# Fitting an antibody to the edge of a UPF0033 domain

The surface this antibody covers on its target, an archaeal UPF0033 domain-containing protein, combines an exposed strand edge, a hydrophobic patch and a loop bearing an aspartate between two glycines. All structures and outcomes described here are computed predictions, untested at the bench.

Target sequence: MKRGLFVVIIGDGMLTLNLLGYHCPVPVHETRKVLENLSQGDIILVIADDIETKHDIPLLVERIGAKLLSVDEIAGEFRYIIEK

Starting antibody Fv: VH: QVQLQESGPGLVKPSETLSLTCTVSGGSISSGGQRWGWIRQPPGKGLEWIGSILGSRKTFYNPSLKSRVTISVDTSKNQFSLKMNSMTAADTAVYYCARLEFYPQLPGYSYVYSSFDYWGQGTLVTVSS VL: QSALTQPPSVSGAPGQRVAISCTGSSANIGAGNPVHWYQQLPRTAPKLLIYGNNKRPSGVPDRFSGSQSGTSASLVITGLQPEDEADYFCQSWDYSLNARVFGTGTKVTVL

This is the structural model for those sequences.
């Protein structure tokens, strides 16, 4: 599987950014970096377990003009669906 | 826990349009991140993916069926639907709705194809005069 | 010509090991796309058995295992039991067809 920002996006797969185990400021920084390289309309799932992301990621999404489609929390994991 | 149930007519005349609905319970279809699909199985045969709908209402269709398939969502009823035009005898099958679920594999950035983790019980659609 | 080919049937006695191959190509399994496996008991809907090549959902016994190598995948059932008699389908993404593709299916018979 290819990793990094050079990924062929075909079909109904999911772009994912798995940030479990990372703490502020890494989740927001990495999320910004990925979103800046996505095309308009691309959707990404960001997974984190740092509670600071509940504040930081929605704020980032608003600042860059993306859409936060959903926020889910399951067993201490936060799942953010973002549309560029 | 999420449960899915197909509903719709079991008999369709040739050239007519199939219309099926999947009712989701135990979860919300309107959360925006949810992913849903349709799969069919002719009697005694294998499985064929029809299409999927992703959280922002993006749809993806099997290119072999794309010209005659539409998948849509009705958030007020917690349902998603399949319409398939120009039905023929070859379209006789059990039709399943299912949830696409992502399971993270590796840390960091990646692109992965999900599995179908919950299925409806299926509904037989027969195409006959 | 299916994109993912499986043997039509395999059989074994209770307690034995059976293996089910899923033969693909560079357009699907060989491109690094994960393989998922579904069990379909008689007259029931398919049920997710293995995802991401080798992961088991909660509730699936550890006698079911999956692996992937090159352009092919394998499902192994050890300690075969009568309730394992079912149809088994692999599934992946195919870049040439731009579609999710299911394998041709394998009927497991317990002797």
């Amino acid at each position: 599987m290819k990793r990094g920002l050079f990924v062929v996006i075909i079909g109904d797969g999911m772009l994912t950014l798995n940030l479990l185990g990372y703490h502020c400021p890494v989740p927001v920084h990495e999320t910004r970096k990925v979103l800046e390289n996505l095309s308009q309309g691309d959707i990404i799932l960001v997974i984190a377990d740092d509670i600071e992301t509940k504040h930081d990621i929605p704020l980032l999404v608003e600042r860059i003009g993306a859409k936060l489609l959903s926020v889910d929390e399951i067993a201490g994991e936060f799942r953010y669906i973002i549309e560029k | 826990q999420v449960q899915l149930q197909e509903s719709g007519p079991g008999l369709v005349k040739p050239s007519e349009t199939l219309s099926l609905t999947c009712t989701v319970s135990g979860g919300s279809i309107s959360s925006g991140g949810q992913r849903w699909g349709w799969i069919r199985q002719p009697p005694g045969k294998g499985l064929e993916w029809i299409g999927s709908i992703l959280g922002s209402r993006k749809t993806f269709y099997n290119p072999s069926l794309k010209s005659r398939v539409t998948i849509s969502v009705d958030t007020s009823k917690n349902q998603f639907s399949l319409k398939m035009n120009s039905m023929t005898a070859a379209d006789t099958a059990v039709y399943y709705c299912a949830r696409l679920e992502f399971y993270p594999q590796l840390p960091g950035y990646s692109y992965v194809y999900s599995s179908f983790d919950y299925w409806g019980q299926g509904t037989l659609v027969t195409v006959s005069s | 010509q299916s994109a993912l080919t499986q043997p039509p049937s395999v059989s074994g006695a209770p307690g034995q090991r059976v293996a089910i191959s899923c033969t693909g190509s560079s357009a699907n399994i060989g491109a690094g796309n994960p393989v998922h496996w579904y069990q379909q008991l008689p007259r029931t809907a398919p049920k997710l058995l293995i995802y991401g090549n080798n992961k088991r959902p909660s509730g699936v016994p550890d006698r079911f295992s999956g692996s992937q190598s090159g352009t092919s995948a394998s499902l192994v059932i050890t300690g075969l039991q009568p309730e394992d008699e079912a149809d088994y389908f692999c599934q992946s993404w195919d870049y040439s067809l731009n579609a999710r593709v299911f394998g041709t299916g394998t009927k497991v018979t317990v002797l």

Numbering runs sequentially along each chain. In the starting model, heavy G108, S110 and V112 in CDR-H3 form backbone hydrogen bonds with target N18, T16 and M14, respectively. Heavy Y109 and Y111 cover the hydrophobic patch, while heavy S52 and light R100 engage the aspartate, target D12. Each variant is compared with the parent, the best design so far.

## Heavy V to T at position 112, light Y to D at position 95

This pair ranks far worse than the starting design. In the parent, heavy V112 rests against target T16, and light Y95 in CDR-L3 covers target I10. Aspartate is a poor partner for that oily isoleucine, a plausible cause, but the variant has no reliable pose to inspect.

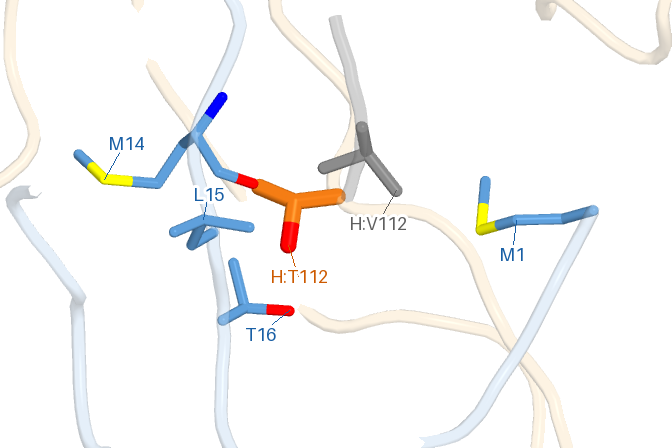
Heavy V to T at position 112, overlaid on the parent's pose, with the old side chain gray, the new one orange and target M14, L15 and T16 blue. Here and below, any dashes link polar atoms that lie close in one sampled model; some don't hold up in repeat predictions, and the text doesn't count them.

## Heavy F to Y at position 60 and V to T at position 112

The variant is a poorer predicted binder. Heavy Y60 in CDR-H2 keeps phenylalanine's contact with target D12 but loses G11. Heavy T112 retains the backbone bond to target M14 but stops packing against T16. Elsewhere, heavy L54 and R57 gain contacts with target I43 and L69, although R57 also approaches target K67, a possible source of repulsion.

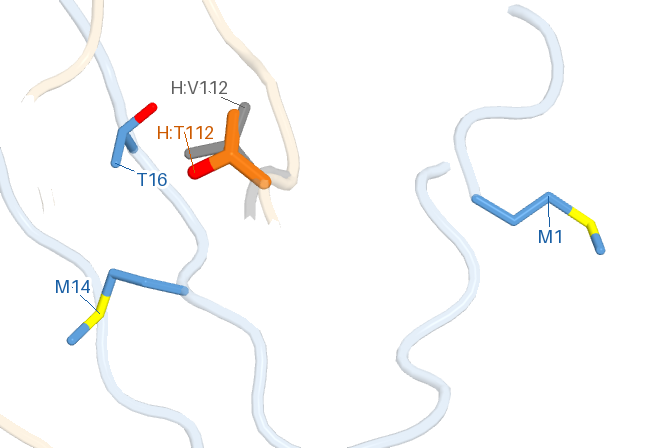
Heavy V to T at position 112, beside target M14 and T16.

## Heavy F to Y at position 60, light Y to D at position 95

Together, these substitutions are predicted to diminish binding sharply. The original rings cover target I10, G11 and D12, and their replacements cannot be placed with confidence. Both variants containing light D95 fare very badly, which casts suspicion on it without isolating it.

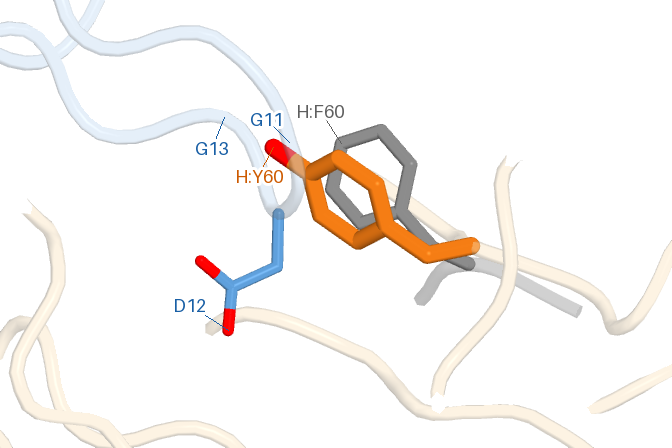
Heavy F to Y at position 60, beside target G11, D12 and G13.

## Heavy V to T at position 112 and D to A at position 117

This variant ranks better, and both substitutions carry forward. Heavy T112 again keeps its bond to target M14 and loses the packing on T16, while heavy L54 gains target I43. Heavy position 117, at the base of CDR-H3, sheds a negative charge but has no steady target contact before or after. The contacts do not readily explain the gain.

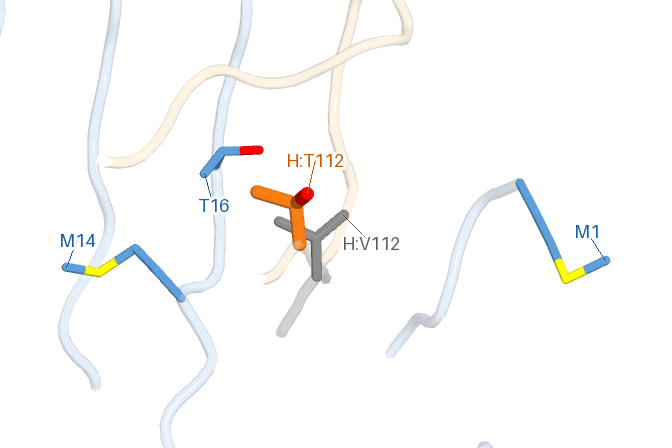
Heavy V to T at position 112, with target M14 and T16.

## Heavy E to V at position 101 and G to L at position 108

These CDR-H3 substitutions are expected to reduce affinity greatly. In the new parent, heavy E101 forms a salt bridge with target R79, and heavy G108 bonds to the backbone of target N18. Valine cannot make that bridge, and leucine may resist a backbone shape that glycine adopts easily. No dependable pose emerges to check either idea.

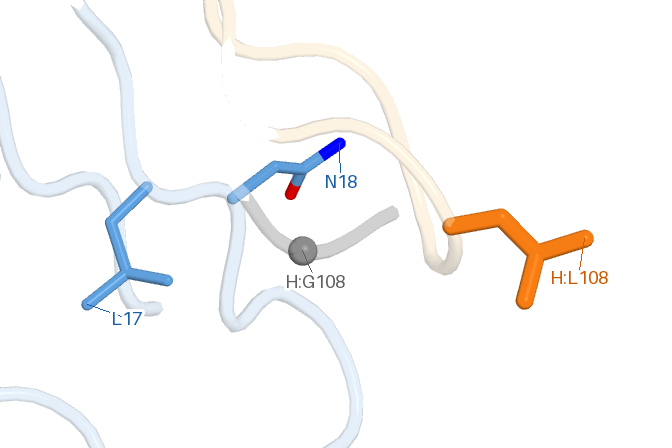
Heavy G to L at position 108, overlaid on the parent's pose near target L17 and N18.

## Heavy Y to K at position 109 and S to I at position 110

The result is a much poorer predicted binder, with no settled pose. The parent's heavy Y109 lies against target L15, V34 and I44, hydrophobic company that probably suits a charged lysine badly. Heavy S110 bonds to target T16 through both backbone and side chain, and isoleucine lacks the hydroxyl needed for the latter.

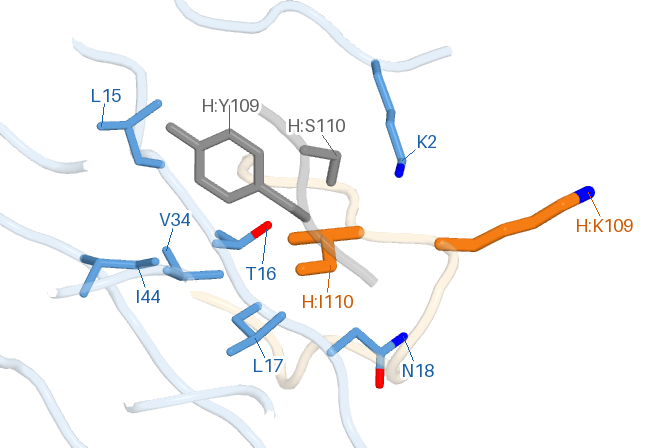
Heavy Y to K at position 109 and S to I at position 110, overlaid on the parent's pose near target L15, T16, V34 and I44.

## Heavy R to E at position 57 and G to D at position 108

Adding these two acids ranks far worse. The parent's heavy R57 in CDR-H2 pairs with target E83, so reversing its charge could turn attraction into repulsion. Aspartate may also disturb the backbone bond between heavy G108 and target N18, though the variant's placement is too uncertain to tell.

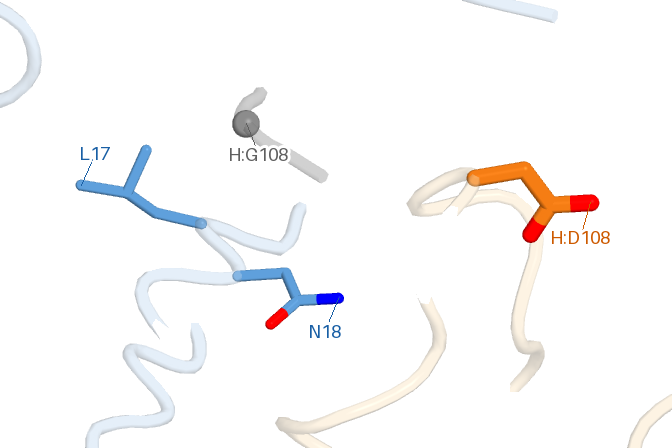
Heavy G to D at position 108, overlaid on the parent's pose near target L17 and N18.

## Heavy E to I at position 101 and T to P at position 112

This combination is predicted to diminish binding severely and yields no trustworthy complex. Isoleucine removes the charge that pairs with target R79. Proline has no amide hydrogen and restricts the backbone, which probably disrupts the pairing between heavy position 112 and target M14.

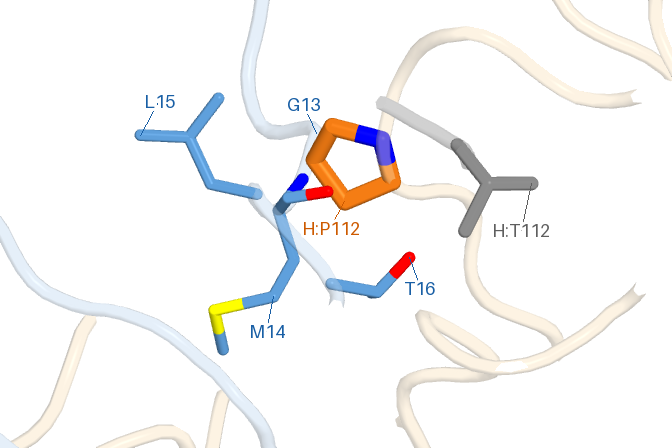
Heavy T to P at position 112, overlaid on the parent's pose near target M14 and T16.

## Heavy T to R at position 112, light W to R at position 93

With two new arginines, the variant ranks far worse and cannot be reliably positioned. In the parent, compact heavy T112 bonds to target M14, and light W93 in CDR-L3 lies against target G11. Long, charged side chains may crowd the strand and cover the glycine less well than a flat ring.

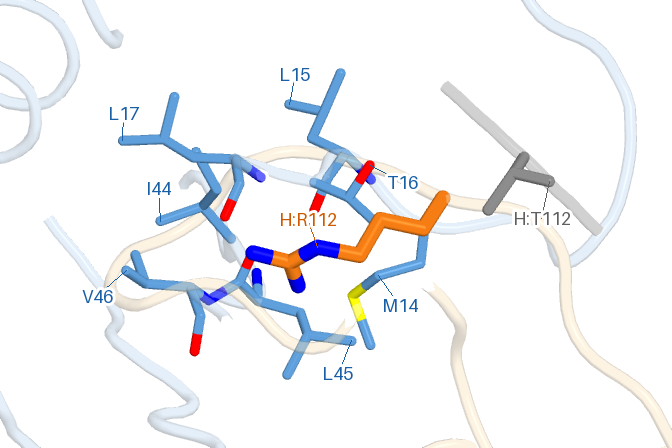
Heavy T to R at position 112, overlaid on the parent's pose near target M14, T16 and L45.

## Heavy L to H at position 100, G to N at 108, Y to N at 109 and Y to T at 113

Expected affinity falls steeply with this rewritten CDR-H3. The parent's heavy L100 only grazes target D12, but heavy G108 bonds to target N18, heavy Y109 covers the hydrophobic patch, and heavy Y113 engages target I10 and G13. Losing two rings and a flexible glycine offers several possible causes, with no clear pose to separate them.

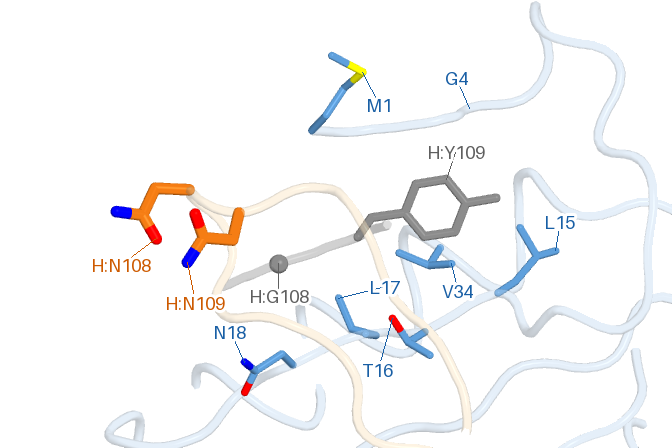
Heavy G to N at position 108 and Y to N at position 109, overlaid on the parent's pose near target L15, N18 and V34.

## Heavy Y to S at positions 109 and 113

The double serine variant is a far poorer predicted binder, and its pose is unresolved. Serine keeps a hydroxyl but lacks tyrosine's reach and surface. It probably cannot cover target L15, V34 and I44 as heavy Y109 does, or reach the backbone of target I10 as heavy Y113 does.

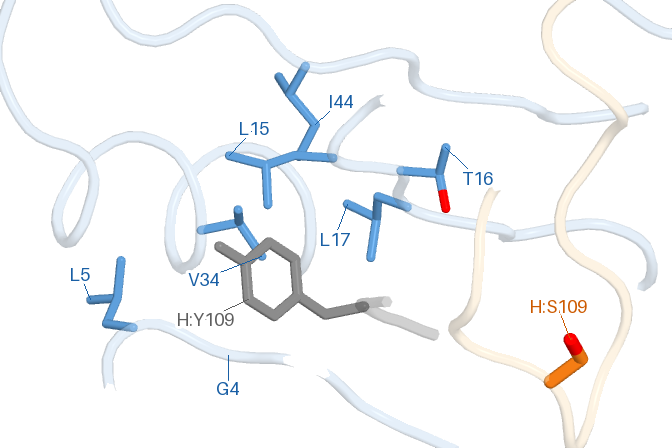
Heavy Y to S at position 109, overlaid on the parent's pose near target L15, V34 and I44.

## Heavy Q to Y at position 34 and Y to W at position 111

These larger side chains are predicted to boost binding, and the variant becomes the parent. In CDR-H1, heavy Q34 merely brushes target S70, D72 and I81, whereas tyrosine packs against them and hydrogen bonds to S70 and D72.

Heavy W111 keeps tyrosine's packing, adds target V7 and V8, and shifts its hydrogen bond from the backbone of target G13 to that of I10. Heavy R35 also gains a salt bridge with target D12, and heavy T112 meets target T16. Broader coverage may explain the gain, but neither substitution can claim it alone.

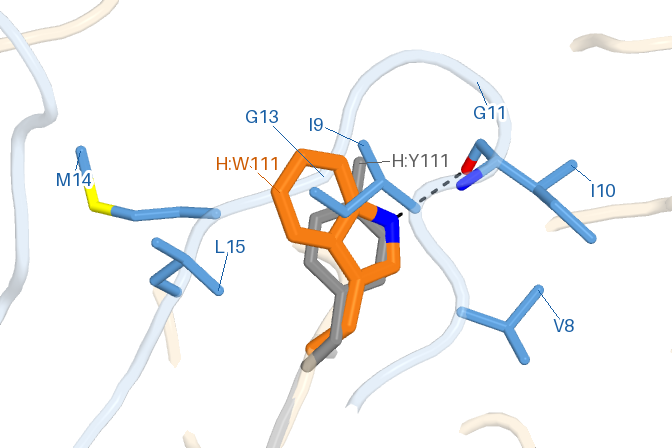
Heavy Y to W at position 111, among target V8, I9, I10, G13 and L15.

## Heavy G to A at position 33, F to Y at 60, W to Y at 111 and F to I at 116

This set is expected to enhance affinity, and all four substitutions are kept. Heavy A33 adds a methyl group and packs against target I81, which glycine only skims. Heavy Y60 preserves the contacts with target G11 and D12. The restored heavy Y111 trades packing on target V8 for I10 and bonds to the backbone of G11 and G13. Heavy position 116 has no steady target contact either way.

Elsewhere, heavy T112 gains a hydrogen bond to target T16 and heavy L54 meets target M14, while heavy Y34 loses most of its contacts. No single change explains the result, and heavy Y60, seen earlier in poorer variants, shows why a substitution cannot be judged apart from its companions.

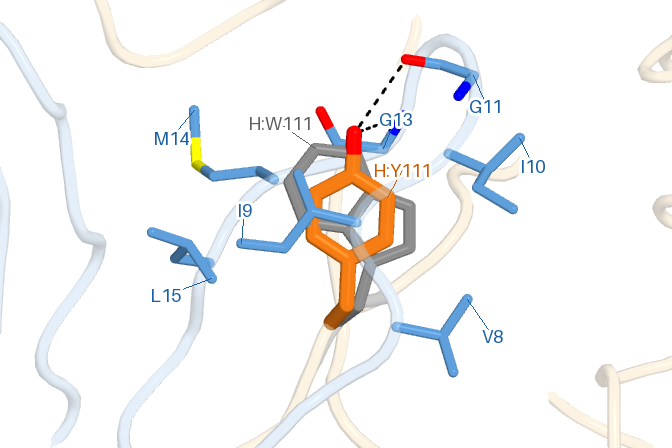
Heavy W to Y at position 111, among target I9, I10, G11, G13 and L15.

## Heavy F to G at position 102 and G to N at position 108

Against the updated parent, this pair ranks far worse and has no convincing pose. Heavy F102 covers target G13 and M14, and its backbone bonds to target R79. Glycine removes that ring and may loosen CDR-H3, while asparagine at heavy position 108 may strain the pairing with target N18.

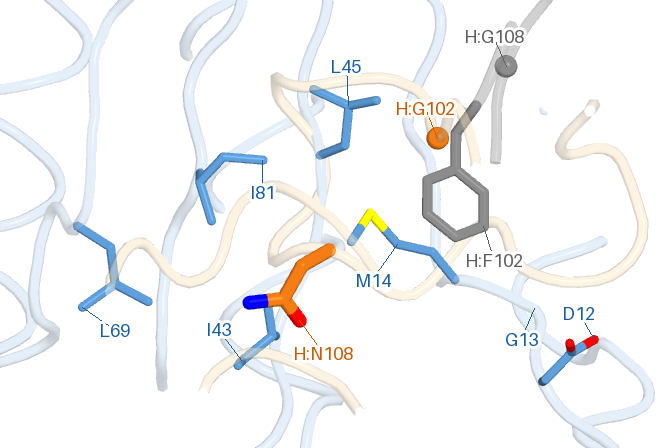
Heavy F to G at position 102 and G to N at position 108, overlaid on the parent's pose with target G13, M14 and L45.

## Heavy P to S at position 107 and G to Y at position 108

A much poorer predicted binder results, with uncertain placement. Heavy P107 hardly reaches target N18 and Y22, but its rigidity may help position heavy G108 for its backbone bond to N18. Replacing both residues plausibly reshapes this stretch of CDR-H3.

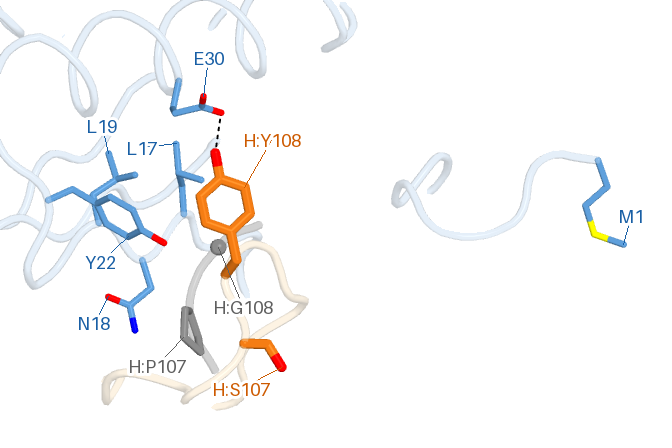
Heavy P to S at position 107 and G to Y at position 108, near target L17, N18 and Y22.

## The resulting design

The best design is the variant that introduces heavy A33. It ranks far better than the start and has a confidently modelled interface. It carries heavy A33, Y34, Y60, T112, I116 and A117, with tyrosine restored at heavy position 111 and the light chain unchanged.

Final sequence: VH: QVQLQESGPGLVKPSETLSLTCTVSGGSISSGAYRWGWIRQPPGKGLEWIGSILGSRKTYYNPSLKSRVTISVDTSKNQFSLKMNSMTAADTAVYYCARLEFYPQLPGYSYTYSSIAYWGQGTLVTVSS VL: QSALTQPPSVSGAPGQRVAISCTGSSANIGAGNPVHWYQQLPRTAPKLLIYGNNKRPSGVPDRFSGSQSGTSASLVITGLQPEDEADYFCQSWDYSLNARVFGTGTKVTVL

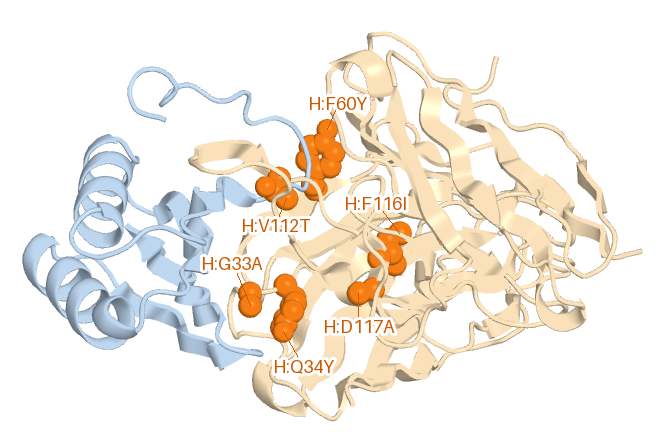
The final complex, with the target pale blue, the binder pale orange and side chains that differ from the start as orange spheres.

## What this target wants from a binder

Every variant combines substitutions, so lessons about single positions are inferences. The predictions favor a CDR-H3 backbone that pairs with target M14, T16 and N18, using glycine at heavy 108, serine at heavy 110 and a compact threonine or valine at heavy 112.

Around that strand, they favor aromatic cover: heavy F102, Y109 and Y113, tyrosine or tryptophan at heavy 111, and light W93 and Y95 around target I10. Heavy A33 adds a small contact with target I81. Heavy S52 offers target D12 a hydrogen bond, while light R100 and heavy R57 complement the charges of target D12 and E83.

The predictions argue against replacing heavy G108, putting proline into the paired strand, removing or reversing paired charges, and swapping interface rings for small or charged side chains.